# Mutations at a nanobody interface with a mannitol-specific enzyme IIA

An isoleucine in a surface loop lay at the centre of the binding site on the target, the mannitol-specific phosphotransferase enzyme IIA component of Erysipelothrix larvae. The binder was a 113-residue nanobody. All structures and binding effects described here were computed, and none was measured.

Target sequence: MEMEITFQDIELNMAFQTKEDSIRYAGRKLVERGYVVEPYIETMIQRDILTTTYIGNGVAIPHGTDEARDFILKSGIVVLQVPQGIEYNGECATVIFGIAGKNNTHMDILSQIAIVCSNEDNVKRITNAESKEEIIQILNGK

Starting nanobody: QVQLVESGGGLVQPGRSLRLSCAASGYGSIILEMAWYRQAPGKQRELVASITLFGSAKYADSVKGRFTISRDNGKNTVYLQMNSLKPEDTAVYYCNVGGTDYWGQGTQVTVSS

Predicted starting complex, target first:
């Protein structure tokens, strides 16, 4: 399945001082893209406190709590490229996917991220990508 | 709906090994983190090990170097390889889907001569 991602969903060359800063940035971008309303951002922080949203291979997937679905306007993702890395759960994340998943659409998003990012070489390609188009191609299996 | 089925417990002598398995079914999404907890009689339930979707693992200090957590994402199954078992490892071991209240029924591990 191809993910529906546009250039406006992607931020290149980000750097963050703390994990919380990266989560809030992802949430702010989800708001700006019209995927969520602002209260969703705090649910993303709450969700990460429950258990890590770092999934391995340099990838984190901050998203809201189950109860936050009423704050989701439209399903979507945002992608933050963080070449210098940011600490999640004692590990270094270089690609962050902010996720808003409504109904069953979030399963499709998570599945595609898992398919692509289970291969560490693909995560390195995203981390080193020089354009948003490259990232979109990699996420679509190219 | 969600079922977690642990297996592999038993009675073993100190210094021996056991391998626990936990198969998850009925979970309507990708399982991002799976964990093993244990509870000895009269004690609080404690985290033993956890593992993320792509294999990043964390361990309690008391089991580091002796236990190894792993998972098979195709089977939604998590494993706990327990080597060099001690009487202090005697407990009921529970499988958990991280960040949720989904728990298995537990499997008894008894380490005794």
């Amino acid at each position: 399945m191809e993910m529906e991602i546009t250039f406006q969903d992607i931020e290149l060359n980000m750097a963050f001082q703390t994990k919380e800063d990266s989560i809030r940035y992802a949430g702010r971008k989800l708001v700006e893209r019209g995927y969520v309303v602002e209260p969703y951002i705090e649910t993303m922080i709450q969700r990460d406190i429950l258990t890590t949203t770092y999934i391995g291979n340099g990838v984190a997937i901050p998203h809201g709590t189950d109860e936050a679905r009423d704050f989701i306007l439209k399903s979507g993702i945002v992608v933050l490229q963080v070449p210098q890395g940011i600490e999640y759960n004692g590990e270094c994340a270089t690609v962050i996917f902010g996720i808003a998943g409504k109904n069953n659409t979030h399963m499709d998003i998570l599945s595609q991220i898992a398919i692509v990012c289970s291969n560490e070489d693909n995560v390195k390609r995203i981390t080193n990508a020089e354009s948003k188009e490259e990232i979109i191609q990699i996420l679509n299996g190219k | 709906q969600v079922q977690l089925v642990e297996s592999g417990g038993g009675l073993v002598q100190p210094g021996r090994s056991l391998r626990l398995s936990c198969a998850a079914s009925g979970y309507g999404s990708i399982i991002l983190e799976m964990a093993w907890y244990r509870q000895a009689p009269g004690k609080q339930r404690e985290l033993v090990a956890s593992i993320t979707l792509f294999g990043s693992a964390k361990y309690a200090d008391s089991v580091k170097g002796r236990f190894t957590i792993s998972r098979d994402n195709g089977k939604n199954t998590v494993y706990l390889q327990m080597n060099s078992l001690k009487p202090e490892d005697t407990a009921v071991y529970y499988c958990n889907v991280g960040g949720t209240d989904y728990w298995g029924q537990g499997t008894q591990v008894t380490v005794s001569s």

Numbering is sequential along each chain and follows no antibody scheme. In the starting model, that isoleucine, target I55, was covered by binder T52, L53 and F54 from CDR2. Binder S56 and K58 reached target E91, while CDR1 residues I30, L32 and E33 met target L110, I61 and T51, respectively.

## 1. G28F, T52S and F54V

Introduced into the starting baseline, G28F, T52S and F54V gave a much lower predicted affinity, and no reliable pose emerged. Binder T52 and F54 had both packed against target I55 and hydrogen-bonded to its backbone, whereas binder G28 had only grazed target M107. Shrinking both CDR2 side chains may have uncovered the isoleucine, although the added bulk at position 28 could also have contributed.

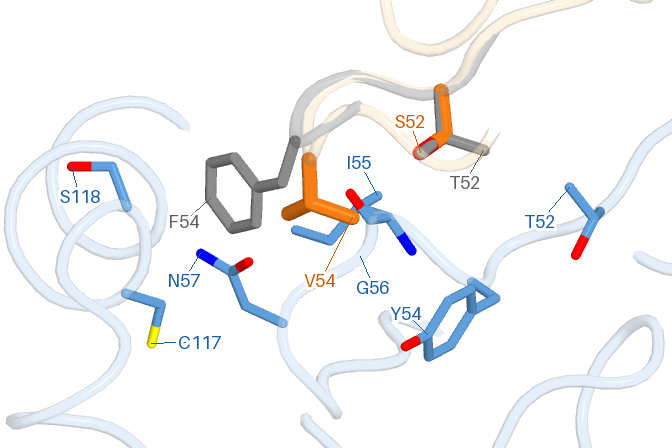
F54V and T52S laid onto the baseline pose near target Y54, I55 and C117, with old side chains gray, new ones orange and target residues blue. Dashes in these pictures mark polar contacts in a single prediction; only those that persist from model to model count as bonds in the text.

## 2. S29G, I30V and T52G

With S29G, I30V and T52G in place, the binder was predicted to bind far more weakly. Its position on the target became uncertain. Binder I30 had rested on target L110 and S111, and binder T52 on target I55. Every mutation removed side-chain atoms, and the glycines may also have loosened both loops.

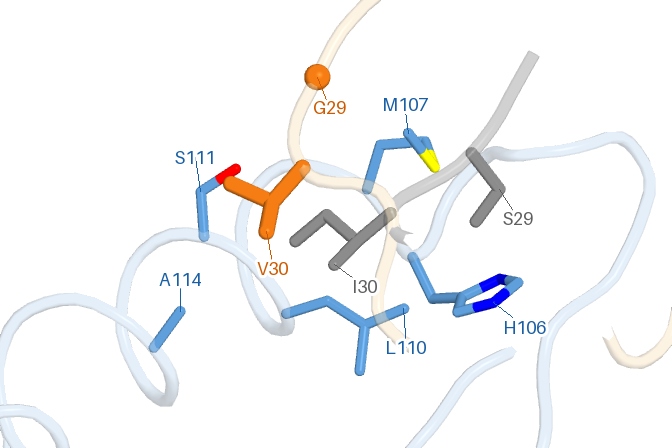
I30V and S29G beside target M107, L110 and S111.

## 3. S29G, K58N and G98P

The computed affinity of the S29G, K58N and G98P variant fell sharply, leaving no dependable complex. Binder K58 had formed a salt bridge with target E91 and a hydrogen bond to the backbone of target N89. Asparagine is shorter and lacks the charge, while proline may have distorted CDR3 near target T51.

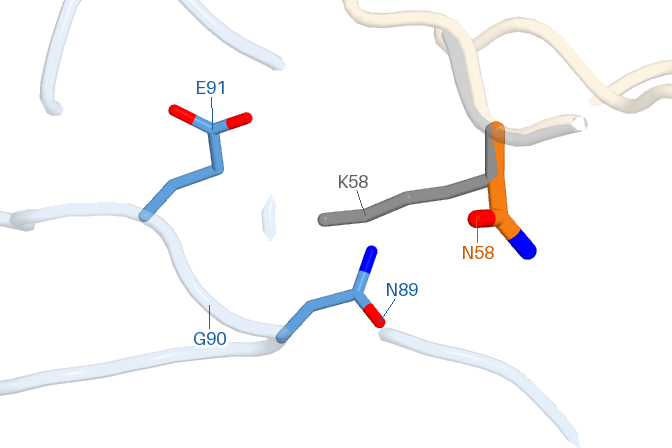
K58N overlaid on the baseline pose, with target N89, G90 and E91.

## 4. L32E, T52I and F54Y

Carrying L32E, T52I and F54Y, the binder was expected to bind much worse than the baseline. It could not be placed reliably. Glutamate put a charge where binder L32 had touched nonpolar target I61, isoleucine removed the hydroxyl of binder T52, and tyrosine added one to a closely packed ring. Any of these could have been costly.

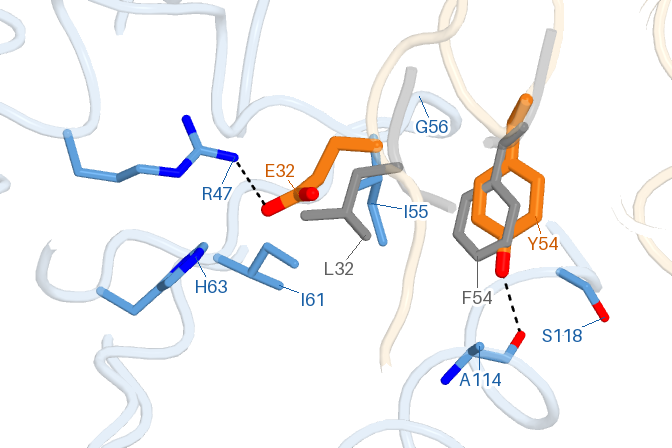
F54Y and L32E among target I55, I61, H63 and A114.

## 5. L32F and G99E

Together, L32F and G99E severely compromised predicted affinity and yielded no trustworthy pose. Binder L32 had lain against target I61, and binder G99 had brushed target T51. Phenylalanine preserved the nonpolar character of its position, whereas glutamate added both bulk and charge to CDR3, but this variant alone could not separate their effects.

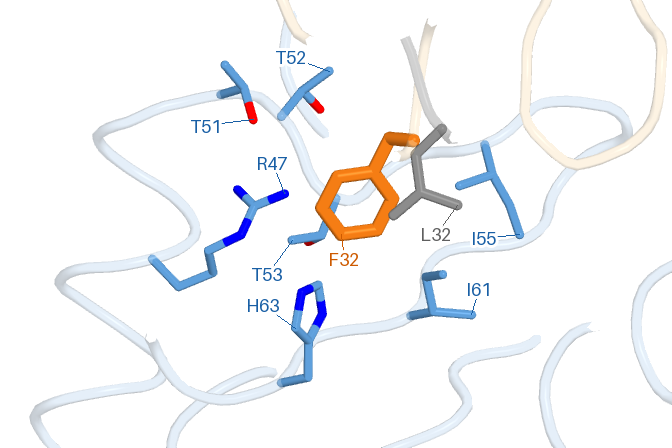
L32F near target T53, I55, I61 and H63.

## 6. L53I, F54L and G98A

With L53I, F54L and G98A in place, modelled binding was weaker. Binder I53 still touched target I55, but binder L54 lacked the former backbone hydrogen bond to it and no longer reached target S118. Binder A98 made no lasting contact.

The pose shifted, bringing CDR1 to target G64 and D66 while breaking the hydrogen bonds from binder E33 to target T51 and from binder T52 to target I55. The new contacts apparently did not repay those losses.

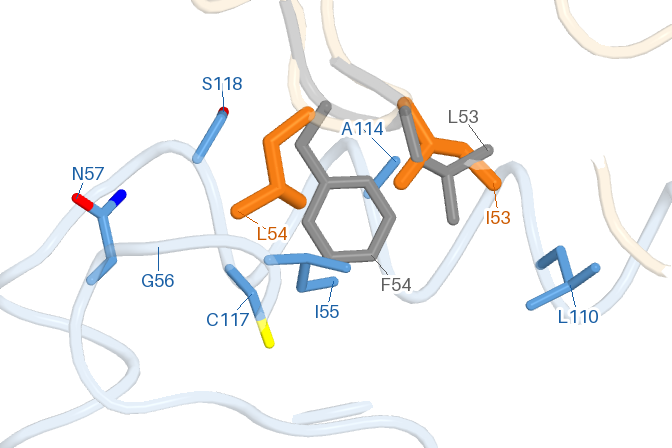
F54L and L53I near target I55, A114 and S118, with the old binder laid onto the new pose.

## 7. S29A, L53D and G98S

The S29A, L53D and G98S variant's predicted affinity decreased greatly, and its pose was unresolved. Binder S29 and G98 had been peripheral, but binder L53 had sat against target I55. Aspartate is costly to strip of water beside a hydrocarbon side chain, making it a plausible, though unisolated, cause.

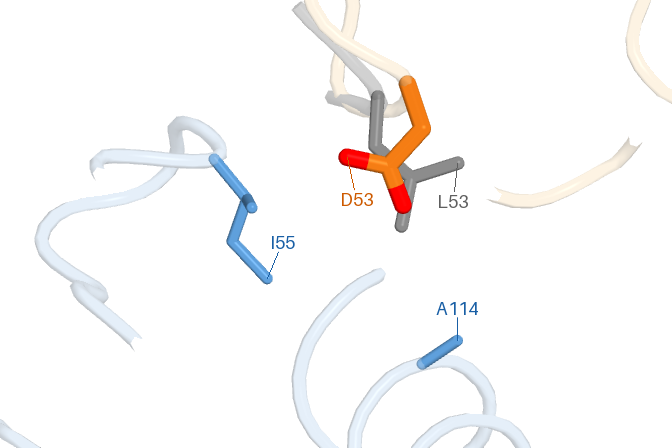
L53D superimposed on the baseline pose beside target I55 and A114.

## 8. T52K, F54S and S56A

Carrying T52K, F54S and S56A, the binder fell far below the baseline in computed binding. No convincing complex was found. Binder F54 had spanned from the target I55 loop to helical residues A114, C117 and S118, a surface serine probably could not cover. Lysine also brought charge beside target I55, and alanine removed the hydroxyl that had bonded to target E91.

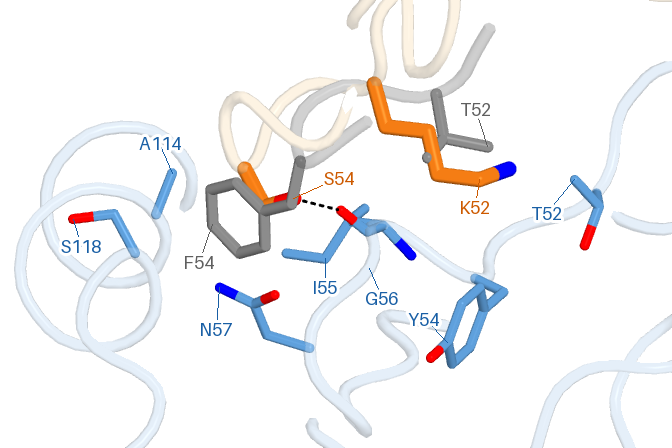
F54S and T52K with target Y54, I55, G56 and A114.

## 9. L32F and E33F

Introduced into the binder, L32F and E33F left predicted affinity about the same, and the baseline was kept. Binder F32 retained target I61 and added I55 and L110. Binder F33 exchanged glutamate's hydrogen bond to target T51 for packing against target T53, I55, I61 and H63.

Elsewhere, binder S56 and K58 lost their hydrogen bonds to target E91 and N89, perhaps offsetting the gain. The tolerance of L32F here pointed toward G99E as the liability in variant 5.

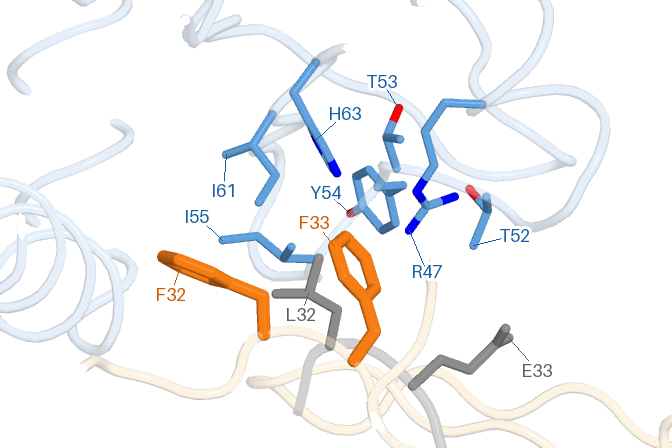
E33F and L32F among target T53, I55, I61 and H63.

## 10. L32M, S56M and K58Y

With L32M, S56M and K58Y in place, the binder was predicted to bind less well. In a shifted pose, binder M32 touched target I61 and H63, and binder M56 lay on target G56 and N57. Binder Y58 found no stable partner, so both the hydrogen bond and the salt bridge to target E91 were gone. Binder E33 and T52 also lost their hydrogen bonds, suggesting that the new packing replaced these polar links poorly.

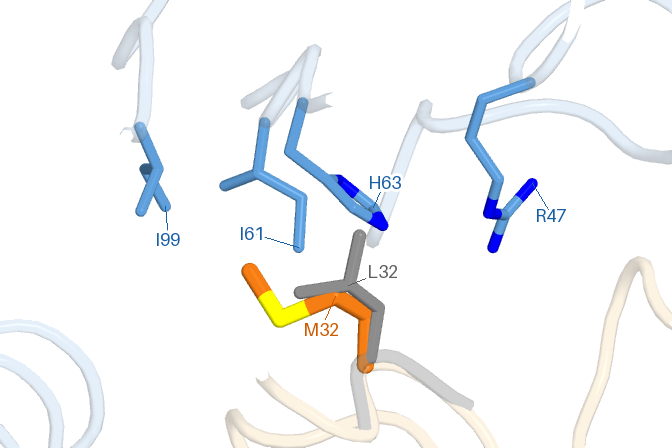
L32M near target R47, I61 and H63, with the old binder laid onto the new pose.

## 11. G28V and S56N

The G28V and S56N variant's modelled affinity dropped steeply, with no well-defined pose. Binder S56 had fitted against target Y54 while bonding to target E91, and the larger asparagine may not have suited that geometry. Alternatively, valine may have restricted the CDR1 backbone near target M107.

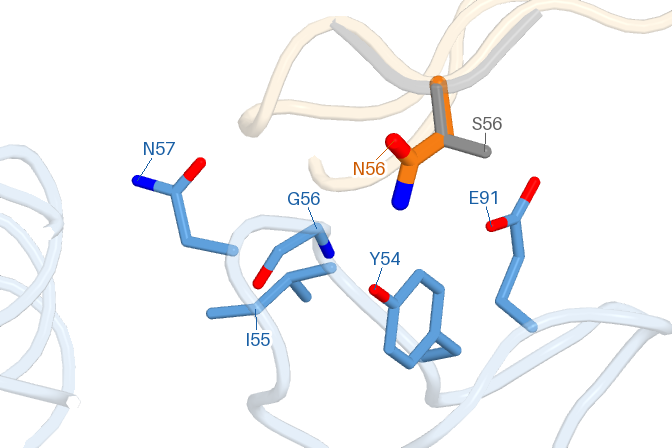
S56N placed on the baseline pose beside target Y54, G56 and E91.

## 12. G28N and E33F

Carrying G28N and E33F, the binder was predicted to bind better than the baseline and replaced it. Binder F33 gave up the hydrogen bond to target T51 and instead packed against target T51 and T52. Binder N28 made no persistent contact.

Threonines offer methyl groups as well as hydroxyls, so a ring may have suited this patch without the cost of burying a charge. An indirect contribution from G28N could not be excluded.

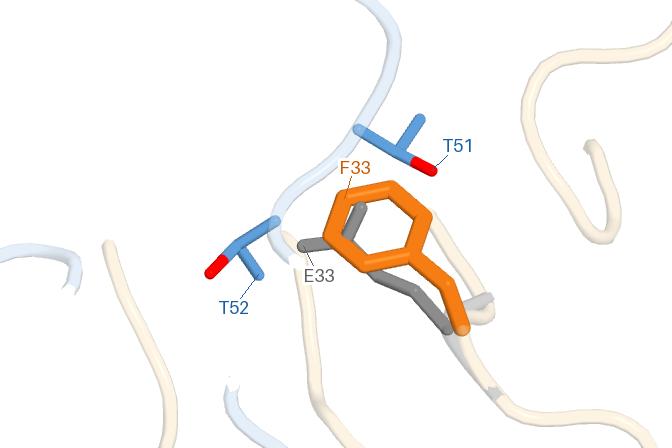
E33F beside target T51 and T52.

## 13. L32F, F54L and D101E

Introduced into the new baseline, L32F, F54L and D101E improved computed affinity, and all were carried forward. Binder F32 extended beyond target I61 to T53, I55 and H63. Binder L54 lost target S118 but, unlike in variant 6, kept the backbone hydrogen bond with target I55. Binder position 101 had no regular contact before or after.

The pose shifted, and binder Y27 gained a hydrogen bond to target R47 and packing against target L50 and T51. Binder S29, I30 and F33 released target M107, S111 and T51, respectively. Broader aromatic packing plausibly outweighed these losses, although no single mutation could be credited.

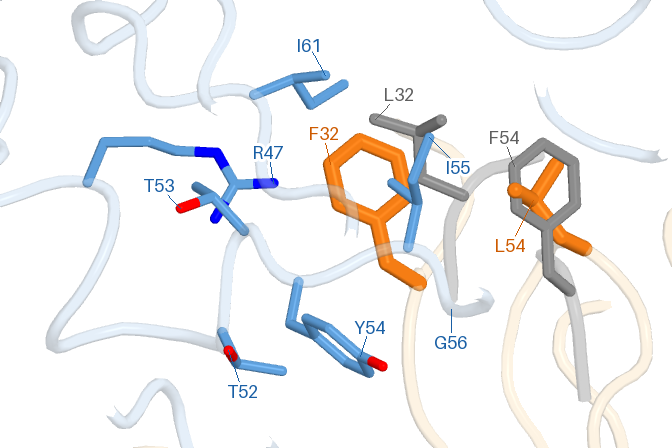
F54L and L32F with target R47, T53, I55 and I61.

## 14. S29G, A57T and V97A

With S29G, A57T and V97A in place, the binder was expected to bind better and became the baseline. Binder A97 kept the backbone hydrogen bond that valine had made to target T51. Binder G29 lost a marginal contact with target D66, and binder position 57 remained without a steady partner. These contacts did not explain the gain.

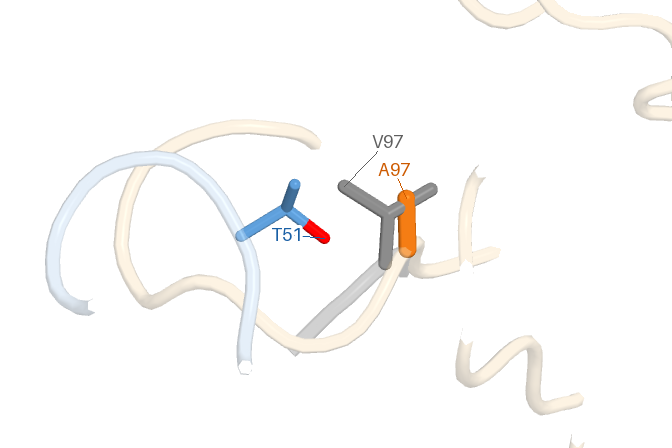
V97A beside target T51.

## 15. T52E and G99E

The T52E and G99E variant's predicted affinity decreased sharply, and no credible pose remained. Binder T52 had nestled against target Y54, I55 and G56 while bonding to the I55 backbone, and binder G99 had skimmed target I49 and L50. A long, charged side chain probably suited neither setting, consistent with the earlier variants at both positions.

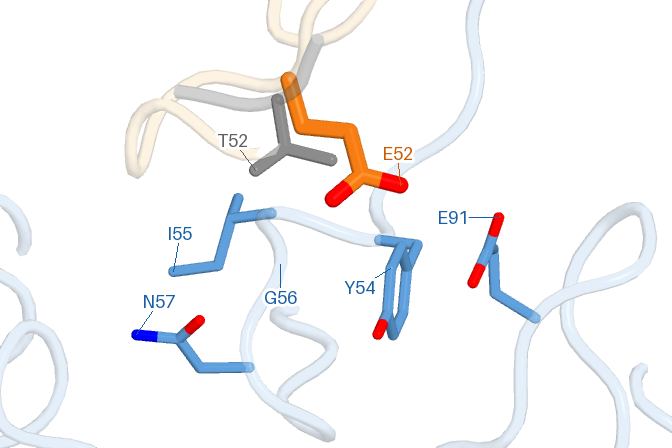
T52E near target Y54, I55, G56 and E91.

## 16. Y27K and L54R

Carrying Y27K and L54R, the binder was modelled to bind far worse than the baseline, with no reliable placement. Lysine removed the ring that had lain on target L50 and T51 and put a like charge near target R47. Arginine replaced a leucine fitted among target I55, A114 and C117. Either charge repulsion or charge burial could have been responsible.

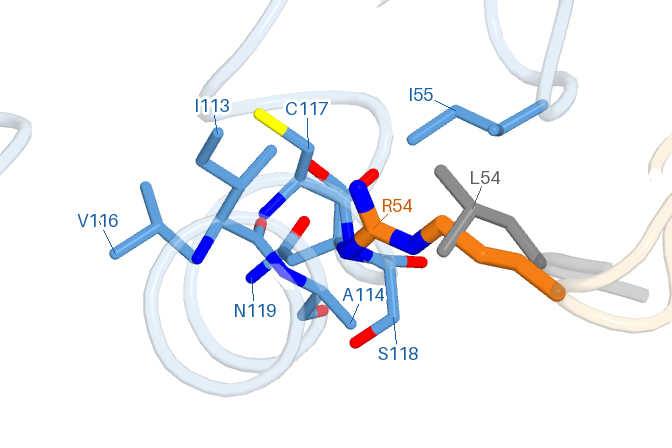
L54R laid onto the baseline pose near target I55, A114, C117 and S118.

## The final design and the target's preferences

Variant 14 was the best overall, with a confidently modelled interface and far better predicted binding than the start. It carried G28N, S29G, L32F, E33F, F54L, A57T, V97A and D101E.

Final nanobody: QVQLVESGGGLVQPGRSLRLSCAASGYNGIIFFMAWYRQAPGKQRELVASITLLGSTKYADSVKGRFTISRDNGKNTVYLQMNSLKPEDTAVYYCNAGGTEYWGQGTQVTVSS

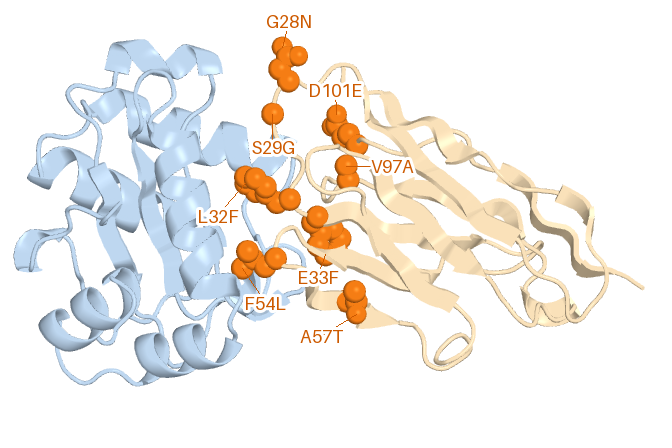
The final complex, with the target pale blue, the binder pale orange and side chains that differ from the start as orange spheres.

The predictions favored a binder that covered target I55 with uncharged side chains and hydrogen-bonded to its backbone. In CDR2, this meant threonine at 52, leucine at 53, and leucine or phenylalanine at 54 reaching toward target A114 and C117. Binder K58 supplied a complementary charge for target E91.

In CDR1, the predictions favored aromatic rings: binder Y27 against target R47, L50 and T51, binder F32 across target I55, I61, H63 and L110, and binder F33 on target T52. In CDR3, the small residues A97 and G98 made backbone hydrogen bonds to target T51 and T52, while binder Y102 covered target L50.

Because mutations were always combined, the preferences at single positions remained inferences. Every variant that replaced binder T52, L53, S56, K58 or G98 had weaker predicted binding. The predictions also argued against small or polar side chains at binder position 54, and against new charges at binder positions 27, 32, 52, 53, 54 and 99.